Stepwise mutation of a 91-residue minibinder against a bacterial DUF5675 domain-containing protein

The target is a DUF5675 domain-containing protein from bacteria; the sequence shown may be one domain of it.

Target sequence: MKKMIIKRIEEIKDATIGVFSIFDELGDELLTGYTLEPEGPDTTVSNQDKRIPQGRYNAVWSYSPKFKRKLPLLFNEAVSKDRRILIHQGRYGSDTSGCIIIGSDLGKNGIFNSIKKFKEFLEVVKFDDFIVEIDNAGAI

Starting binder sequence: GDEAIRAEMERLMAEFQALAAQGKLAKLSEGEALYLFERAFRQRMANLGISDDELDAMMAHLDDDSDDLLARGWRELKRRFHEMMAELRRQ

This is the structural model for those sequences.
């Protein structure tokens, strides 16, 4: 099963910047990029526009009416599927809606080239289920 | 101008090649190293008087096959960075 590791490295205006890597079952790195999530602190509570707790998540594929496609849905024992934490494309913290955005490049207040990065992501994970590990690097 | 931008890009690449040779990138993931590389890039461009807004505009259109010389230079610099990291991983 592939593994996505997200390291949260910086808080910016109303958002959290991270870096991600995706590894295959042999531990070889397949893809890297940036994440954008809501600001901290971590919470399990829905509808607070805050990021989910660091830890290990299952990622399964769920249809999103908003994006009209299947997207990864994260869940674990503390964060149920009902919180609807998705990985998707976007640019700014306001676009997260509690979710995780991926992109190729940093901006002053967000990330860029999310559509291309998401396409690369799909080519790597191929709609298989995967593991997501989220780490608050240092005291973030 | 263009010559100053190109020189700073080469200096940035040389800086990170030196860090790699010194073993200072070995503990970082490729993404962590890229983050540092991109922050250093923004600082070097700022020192040449290129604003964050100008850089954001360039970054937002990297996928548009722009003829912008800054965008083309940055795409090539990132490609060279990824090649350096791949070589480092093989060692």
């Amino acid at each position: 099963m592939k593994k996505m590791i997200i390291k949260r490295i910086e808080e910016i205006k109303d958002a959290t910047i991270g870096v991600f890597s995706i590894f295959d079952e042999l531990g070889d790195e397949l893809l890297t990029g940036y994440t954008l999530e809501p600001e901290g602190p971590d919470t399990t509570v829905s509808n607070q526009d805050k990021r989910i707790p660091q830890g290990r998540y299952n990622a399964v594929w769920s249809y999103s009416p908003k994006f009209k496609r299947k997207l990864p849905l994260l869940f674990n024992e503390a964060v149920s599927k009902d919180r609807r934490i998705l990985i998707h494309q976007g640019r700014y913290g306001s676009d997260t809606s509690g979710c995780i955005i991926i992109g190729s490049d940093l901006g002053k207040n967000g990330i860029f080239n999310s559509i291309k990065k998401f396409k690369e992501f799909l080519e790597v994970v191929k709609f298989d289920d995967f593991i997501v590990e989220i780490d608050n690097a240092g005291a973030i | 101008g263009d010559e100053a931008i190109r020189a700073e890009m080469e200096r940035l690449m040389a800086e990170f090649q030196a860090l790699a040779a010194q073993g200072k990138l070995a503990k970082l993931s490729e993404g962590e190293a890229l983050y540092l590389f991109e922050r250093a890039f923004r600082q070097r461009m700022a020192n040449l008087g290129i604003s964050d807004d100008e850089l954001d505009a360039m970054m937002a259109h990297l996928d548009d096959d722009s003829d912008d010389l800054l965008a083309r230079g940055w795409r090539e610099l990132k490609r060279r960075f990824h090649e350096m990291m791949a070589e480092l991983r093989r060692q």

The binding site is mostly the face of several target strands (Lys7, Ile9, Glu10, Val19, Ser21, Thr32, Tyr34 and Ser104 to Gly107, with Phe112), bordered by loop residues Glu29, Lys108, Asn109 and Asn113 and by Lys116 on a helix. It mixes exposed aromatic and aliphatic surface with charges of both signs. In the starting model, binder helix 2 (Glu30 to Arg42) lies along the strands, helix 3 (Asp52 to Ala60) covers the region from Asp105 to Asn113, and helix 4 brings Trp74 and Lys78 to Asp105.

The structures and the binding outcomes reported here are computed predictions, not measurements, and no experiment has yet tested them. Each step mutates the incumbent, meaning the best-ranked design so far, and is compared with it. Mutations are carried forward only when the new design outranks the incumbent.

Step 1. Asp56→Gln/Met59→Thr changes two helix 3 residues. Asp56 contacts target Gly107, Lys108 and Phe112 and hydrogen-bonds to the backbone of Lys108; Met59 packs against target Asp105 and Phe112, while its backbone hydrogen-bonds to Asn113. The double mutant is far inferior by the score, and the starting design stays the incumbent. Gln56 keeps only Phe112, and Thr59 has marginal contact with Asp105 and Asn113. A likely reason is the loss of nonpolar surface at 59 and of negative charge near Lys108, though the two effects cannot be separated.

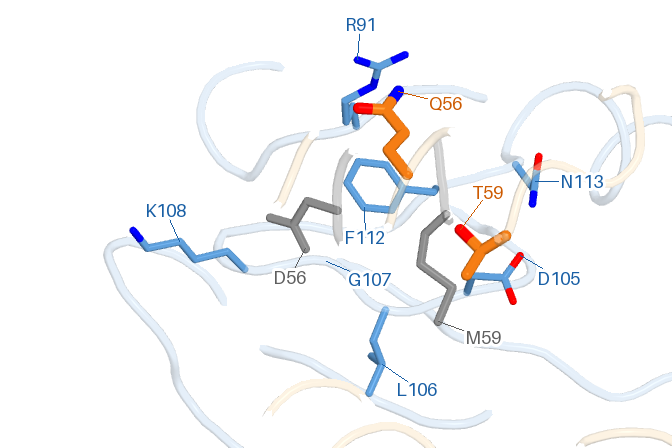
Close-up of Asp56→Gln/Met59→Thr, with the old side chains in gray, the new ones in orange and target residues, including Asp105, Lys108 and Phe112, in blue. Dashes in these pictures mark polar contacts in a single prediction; a bond that most other predictions lack is treated as absent in the text.

Step 2. Glu38→Gln/Arg39→Glu falls in the middle of helix 2. Glu38 hydrogen-bonds to target Tyr34 and to the backbone of Leu106, packs on both, and sits near the like charge of Asp105; Arg39 forms a salt bridge with target Glu10. Predicted affinity decreases sharply, and the mutations are dropped. Gln38 still bonds to Tyr34 but loses Leu106, and Glu39 has no lasting contact. Placing a negative charge where Arg39 faced Glu10 probably hurts, but the pair was tested only together.

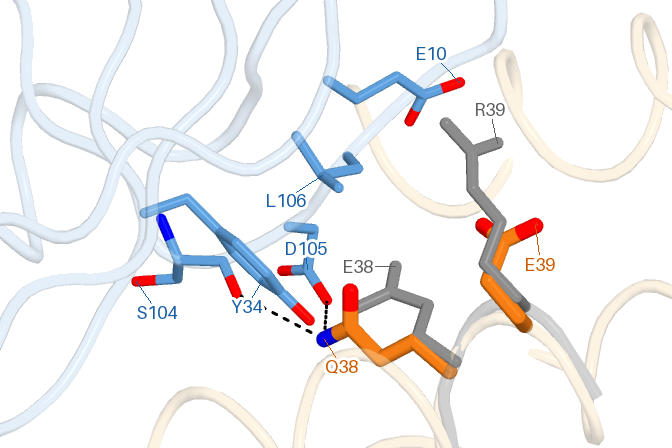
Close-up of Glu38→Gln/Arg39→Glu, with target residues Glu10, Tyr34, Ser104, Asp105 and Leu106.

Step 3. Glu30→Thr/Met59→Phe pairs the start of helix 2 with helix 3. Glu30 packs on target Thr32 but lies close to the like charge of Glu29; Met59 has the contacts described in step 1. This design ranks higher and becomes the incumbent, carrying both mutations. Thr30 now hydrogen-bonds to Glu29 and still packs on Thr32, while Phe59 reaches Leu106 as well as Asp105 and Phe112. Relief of charge repulsion at 30 and a larger aromatic surface at 59 both fit the predicted gain; neither can be credited alone.

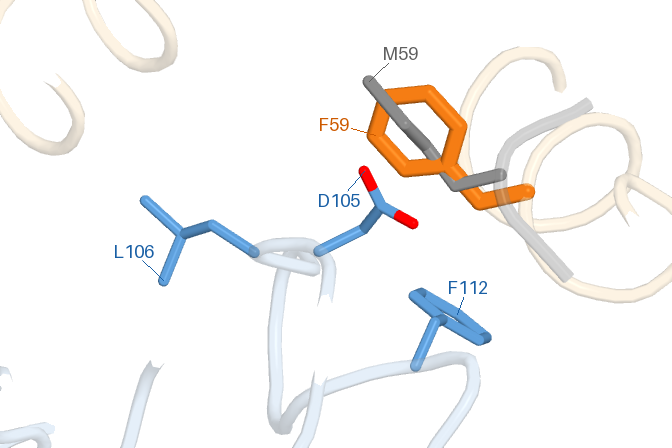
Close-up of Met59→Phe, with target residues Asp105, Leu106 and Phe112.

Step 4. Glu38→Asn/Asp52→Glu returns to position 38 and adds the first contact residue of helix 3. Glu38 touches target Tyr34 and Leu106 near Asp105, as before; Asp52 packs on target Lys108. The new design is superior by the score, so it replaces the incumbent with both mutations kept. Asn38 holds the backbone of Leu106 and packs there but gives up Tyr34, and Glu52 still packs on Lys108. Removing a negative charge beside Asp105 may help, although Gln38 in step 2 did the same without benefit, in the company of Arg39→Glu.

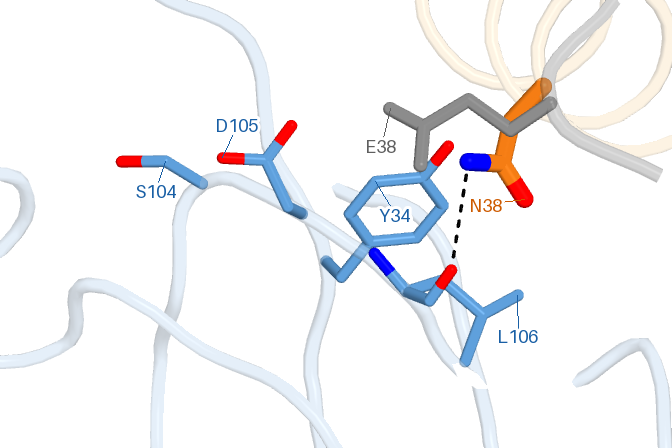
Close-up of Glu38→Asn, with target residues Tyr34, Ser104, Asp105 and Leu106.

Step 5. Asn38→Lys/Asp63→Gln alters helix 2 and the loop after helix 3. Asn38 hydrogen-bonds to the backbone of target Leu106 and packs on it; Asp63 makes a salt bridge with target Lys116. The pair is predicted to bind far more weakly, and the incumbent stands. Lys38 gains a salt bridge with Asp105, a hydrogen bond to the backbone of Ser104 and packing on Tyr34, whereas Gln63 has no lasting contact. The lost charge pair at 63 may contribute; the new contacts at 38 do not explain the drop.

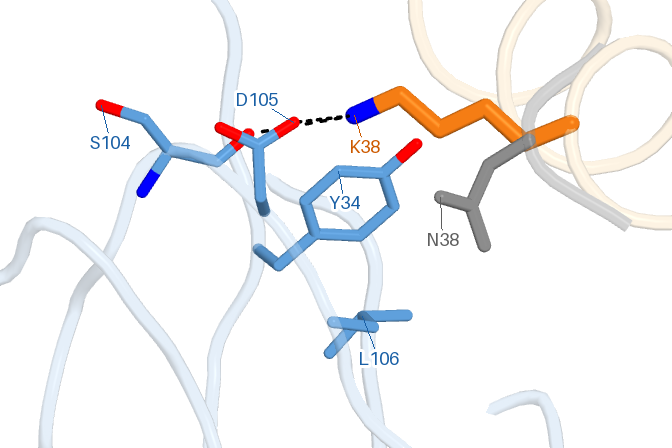
Close-up of Asn38→Lys, with target residues Tyr34, Ser104, Asp105 and Leu106.

Step 6. Arg42→Gly/Leu62→Arg affects the end of helix 2 and the loop near helix 3. Arg42 packs on target Gly107, and Leu62 makes only slight contact with target Asp105 and Asn113. The score is essentially unchanged, and the incumbent is retained. Neither new residue keeps a contact, while binder Arg39 regains its salt bridge with Glu10 and Asn38 reaches Tyr34. The two original side chains therefore seem to contribute little, or their loss is offset elsewhere.

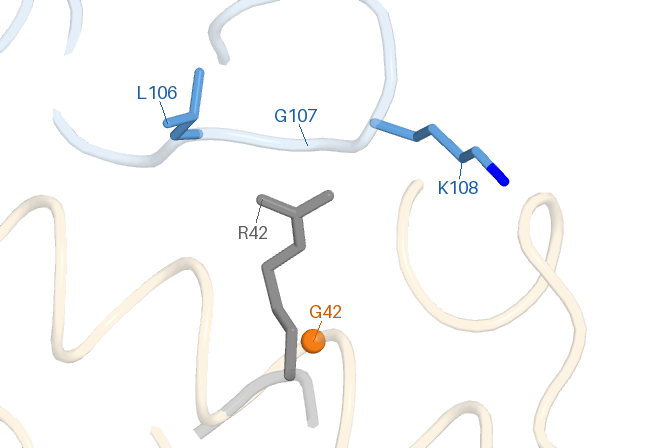
Close-up of Arg42→Gly, with target residues Leu106, Gly107 and Lys108.

Step 7. Phe59→Asn/Trp74→Glu changes two aromatic residues. Phe59 packs on target Asp105, Leu106, Gly107 and Phe112; Trp74, on helix 4, hydrogen-bonds to target Asp105. The design ranks lower, and neither mutation is carried forward. Asn59 retains only Phe112, and Glu74 sits near the like charge of Asp105. Lost nonpolar surface and added repulsion are both plausible causes, with no way to divide the blame.

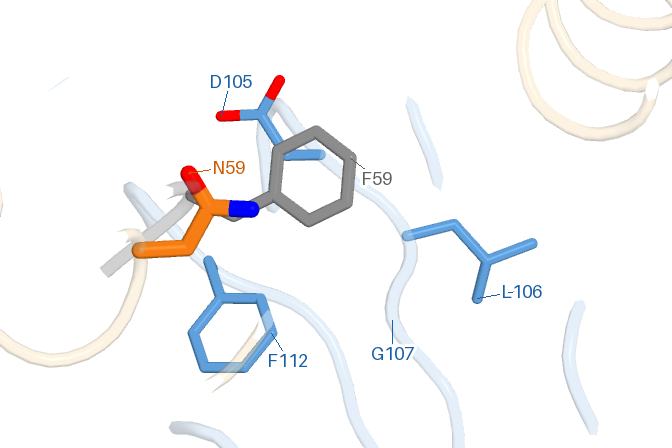
Close-up of Phe59→Asn, with target residues Asp105, Leu106, Gly107 and Phe112.

Step 8. Arg42→Gln/Lys78→Val combines another change at 42 with one on helix 4. Arg42 packs on target Gly107, and Lys78 forms a salt bridge with target Asp105. Predicted affinity hardly moves, leaving the incumbent in place. Gln42 keeps Gly107 and adds a hydrogen bond to the backbone of Leu106; Val78 touches nothing steadily. Gains at 42 and at neighboring Arg39 may compensate for the missing charge pair.

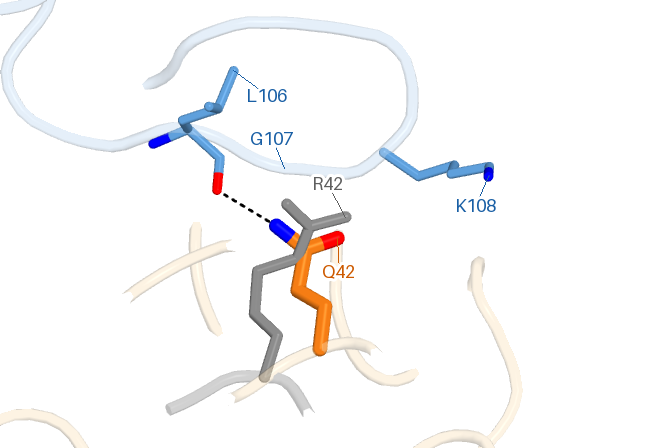
Close-up of Arg42→Gln, with target residues Leu106, Gly107 and Lys108.

Step 9. Gly31→Ala/His82→Leu joins the start of helix 2 to the far part of helix 4. The backbone of Gly31 hydrogen-bonds to target Thr32, and His82 makes slight contact with the same residue. The result is level with the incumbent, which is kept. Ala31 packs on Val19 and Thr32 but loses the backbone hydrogen bond, and Leu82 has no lasting contact. The added methyl group's packing may balance the lost bond.

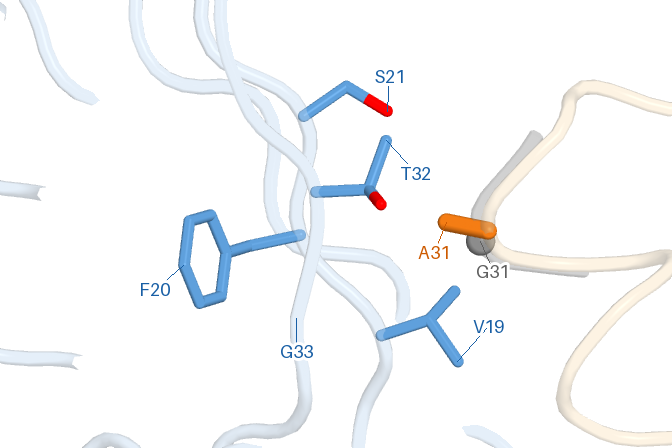
Close-up of Gly31→Ala, with target residues Val19, Phe20, Ser21, Thr32 and Gly33.

Step 10. Asn38→Trp/Asp56→Gln revisits two positions. Asn38 binds the backbone of target Leu106 and packs on it; Asp56 packs on target Gly107 and Phe112 and bonds to the backbone of Lys108. The double mutant is predicted to impair binding, so the incumbent remains. Both new residues keep these contacts, and Gln56 also packs on Lys108, but binder Leu34, Arg42 and Ala60 each lose packing. The bulk of Trp38 may disturb its neighbors, though Gln56 could share responsibility.

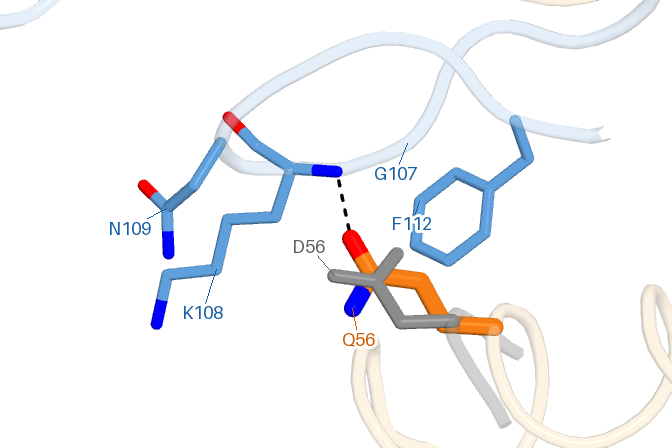
Close-up of Asp56→Gln, with target residues Gly107, Lys108, Asn109 and Phe112.

Step 11. Ala60→Val is a single mutation on helix 3, where Ala60 packs on target Phe112. It scores on a par with the incumbent and is not adopted. Val60 keeps Phe112 and adds packing on target Arg91. The slightly larger nonpolar side chain appears to fit, but its extra contact brings no predicted gain.

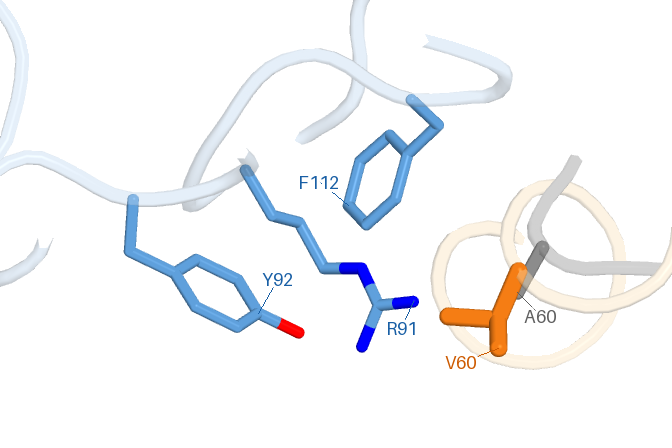
Close-up of Ala60→Val, with target residues Arg91, Tyr92 and Phe112.

Step 12. Glu32→Leu/Arg42→Thr affects both ends of the helix 2 contact surface. Glu32 packs on target Lys7 and forms a salt bridge with it; Arg42 packs on target Gly107. The ranking shows no meaningful change, and the incumbent holds. Leu32 has only a marginal contact with Val19, and Thr42 has none that lasts, while binder Arg39 gains contacts with Glu10, Leu106 and Gly107. Those gains may offset the lost charge pair.

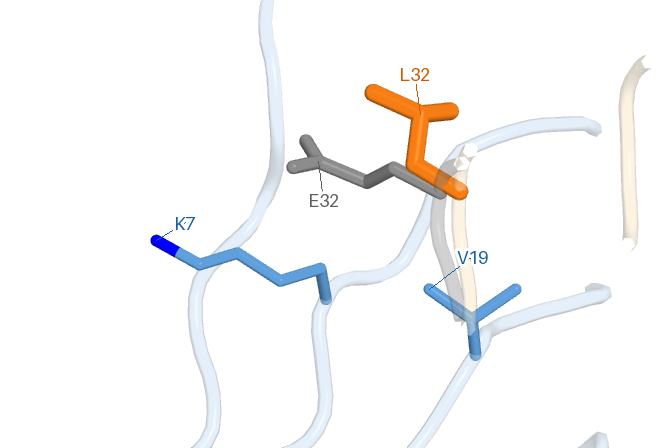
Close-up of Glu32→Leu, with target residues Lys7 and Val19.

Step 13. Glu32→Asp/Leu62→Lys combines a shorter acid on helix 2 with a new positive charge in the loop. Glu32 pairs with target Lys7, and Leu62 lightly contacts target Asp105 and Asn113. This version is far inferior by the score, and the incumbent is unchanged. Asp32 preserves both the packing and the salt bridge with Lys7; Lys62 has no lasting contact. The contacts do not account for so large a drop.

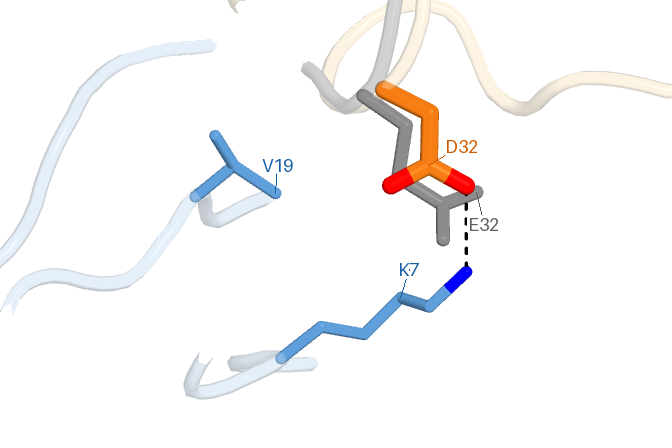
Close-up of Glu32→Asp, with target residues Lys7 and Val19.

Step 14. Asn38→Phe/Lys78→Tyr places aromatic rings on helices 2 and 4. Asn38 contacts target Leu106 through packing and a hydrogen bond to its backbone; Lys78 pairs with target Asp105. Predicted affinity falls steeply, and both mutations are discarded. Phe38 packs on Leu106 without the hydrogen bond, and Tyr78 has no steady contact. Phe38 cannot replace the polar contact made by Asn, which is a likely part of the loss, but Tyr78 may matter too.

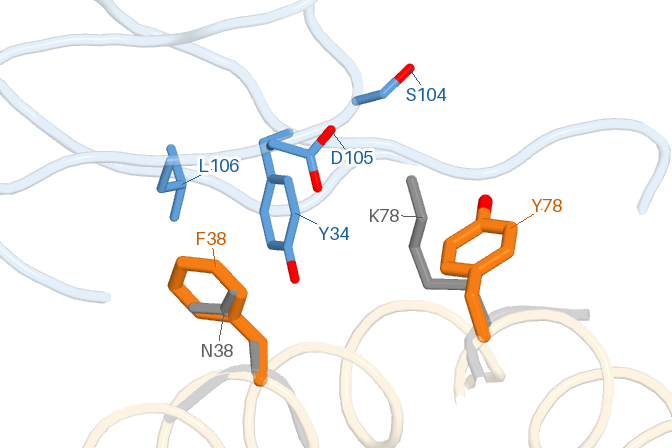
Close-up of Asn38→Phe/Lys78→Tyr, with target residues Tyr34, Ser104, Asp105 and Leu106.

Step 15. Glu32→Phe/His82→Tyr again replaces the partner of target Lys7, along with the helix 4 residue that lies near target Thr32. The outcome is a near tie, and the incumbent is kept. Phe32 exchanges the Lys7 salt bridge for packing on Ile9, and Tyr82 still only grazes Thr32. Nonpolar contact may make up for the lost charge pair.

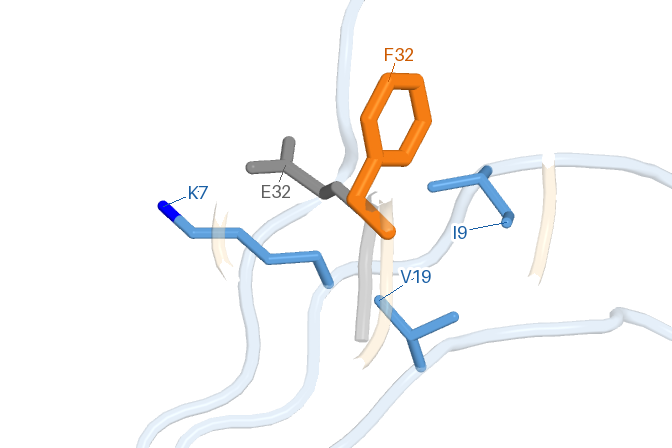
Close-up of Glu32→Phe, with target residues Lys7, Ile9 and Val19.

Step 16. His82→Phe is a single mutation on helix 4; His82 has only a slight contact with target Thr32. The mutant is predicted to bind more tightly and becomes the incumbent. Phe82 touches Thr32 just as lightly, and the backbone hydrogen bond from binder Gly31 to Thr32 disappears. The listed contacts do not explain the improvement.

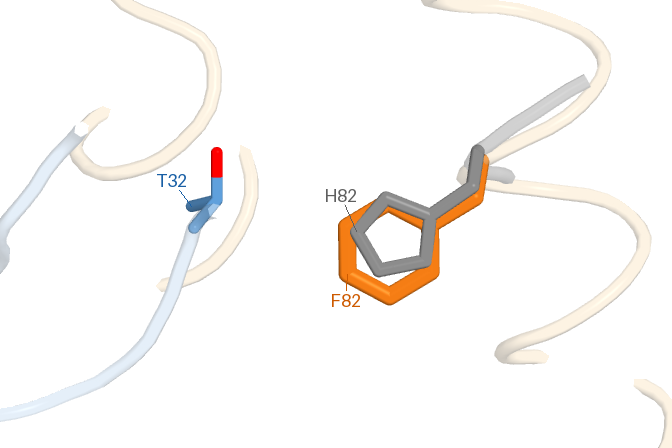
Close-up of His82→Phe, with target residue Thr32.

The design from step 16 is the overall best and ranks far higher than the start. It carries Glu30→Thr, Glu38→Asn, Asp52→Glu, Met59→Phe and His82→Phe, and its interface is predicted with confidence.

Final binder sequence: GDEAIRAEMERLMAEFQALAAQGKLAKLSTGEALYLFNRAFRQRMANLGISEDELDAMFAHLDDDSDDLLARGWRELKRRFFEMMAELRRQ

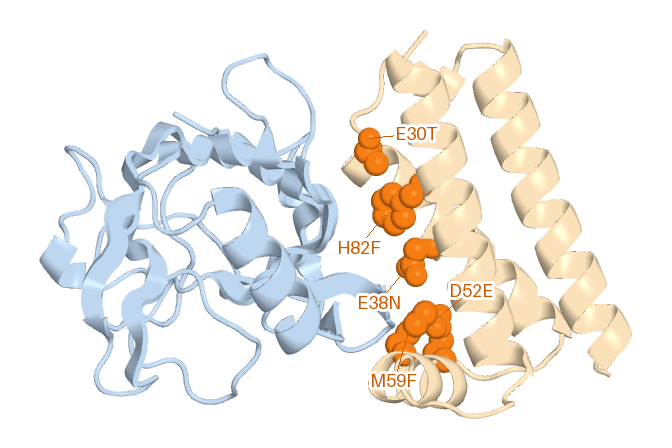
The whole final complex, with the target in pale blue, the binder in pale orange and the side chains that differ from the start as orange spheres.

What this target wants from a binder, as far as the predictions go, is a nonpolar center framed by matched polar contacts. At position 59, they favor a large aromatic side chain over Asp105, Leu106, Gly107 and Phe112; both small polar replacements rank lower, though each has a partner mutation. Position 60 accepts Ala or Val against Phe112.

At position 38, the predictions favor a small, neutral Asn that reaches the backbone of Leu106. Lys, Trp and Phe all score worse there, always in pairs, so bulk or positive charge is best treated with caution. Thr30 suits the neighborhood of acidic Glu29, and Glu52 suits Lys108, but each arrives with another mutation.

Acids at 56 and 63 match the basic Lys108 and Lys116, and designs that replace them score worse, again never in isolation. Near Asp105, Trp74 and Lys78 make sensible partners, while an added acid is best avoided. Losing Lys78 can be tolerated, as the Val variant suggests. Arg39 can pair with Glu10, and reversing its charge looks risky.

Positions 32 and 42 are more permissive: Leu or Phe at 32, and Gly, Gln or Thr at 42, leave the ranking about level. The poor result with Asp32 and Lys62 remains unexplained. Phe82 is the only gain isolated as a single mutation, and it shows that a predicted improvement need not come with a visible new contact.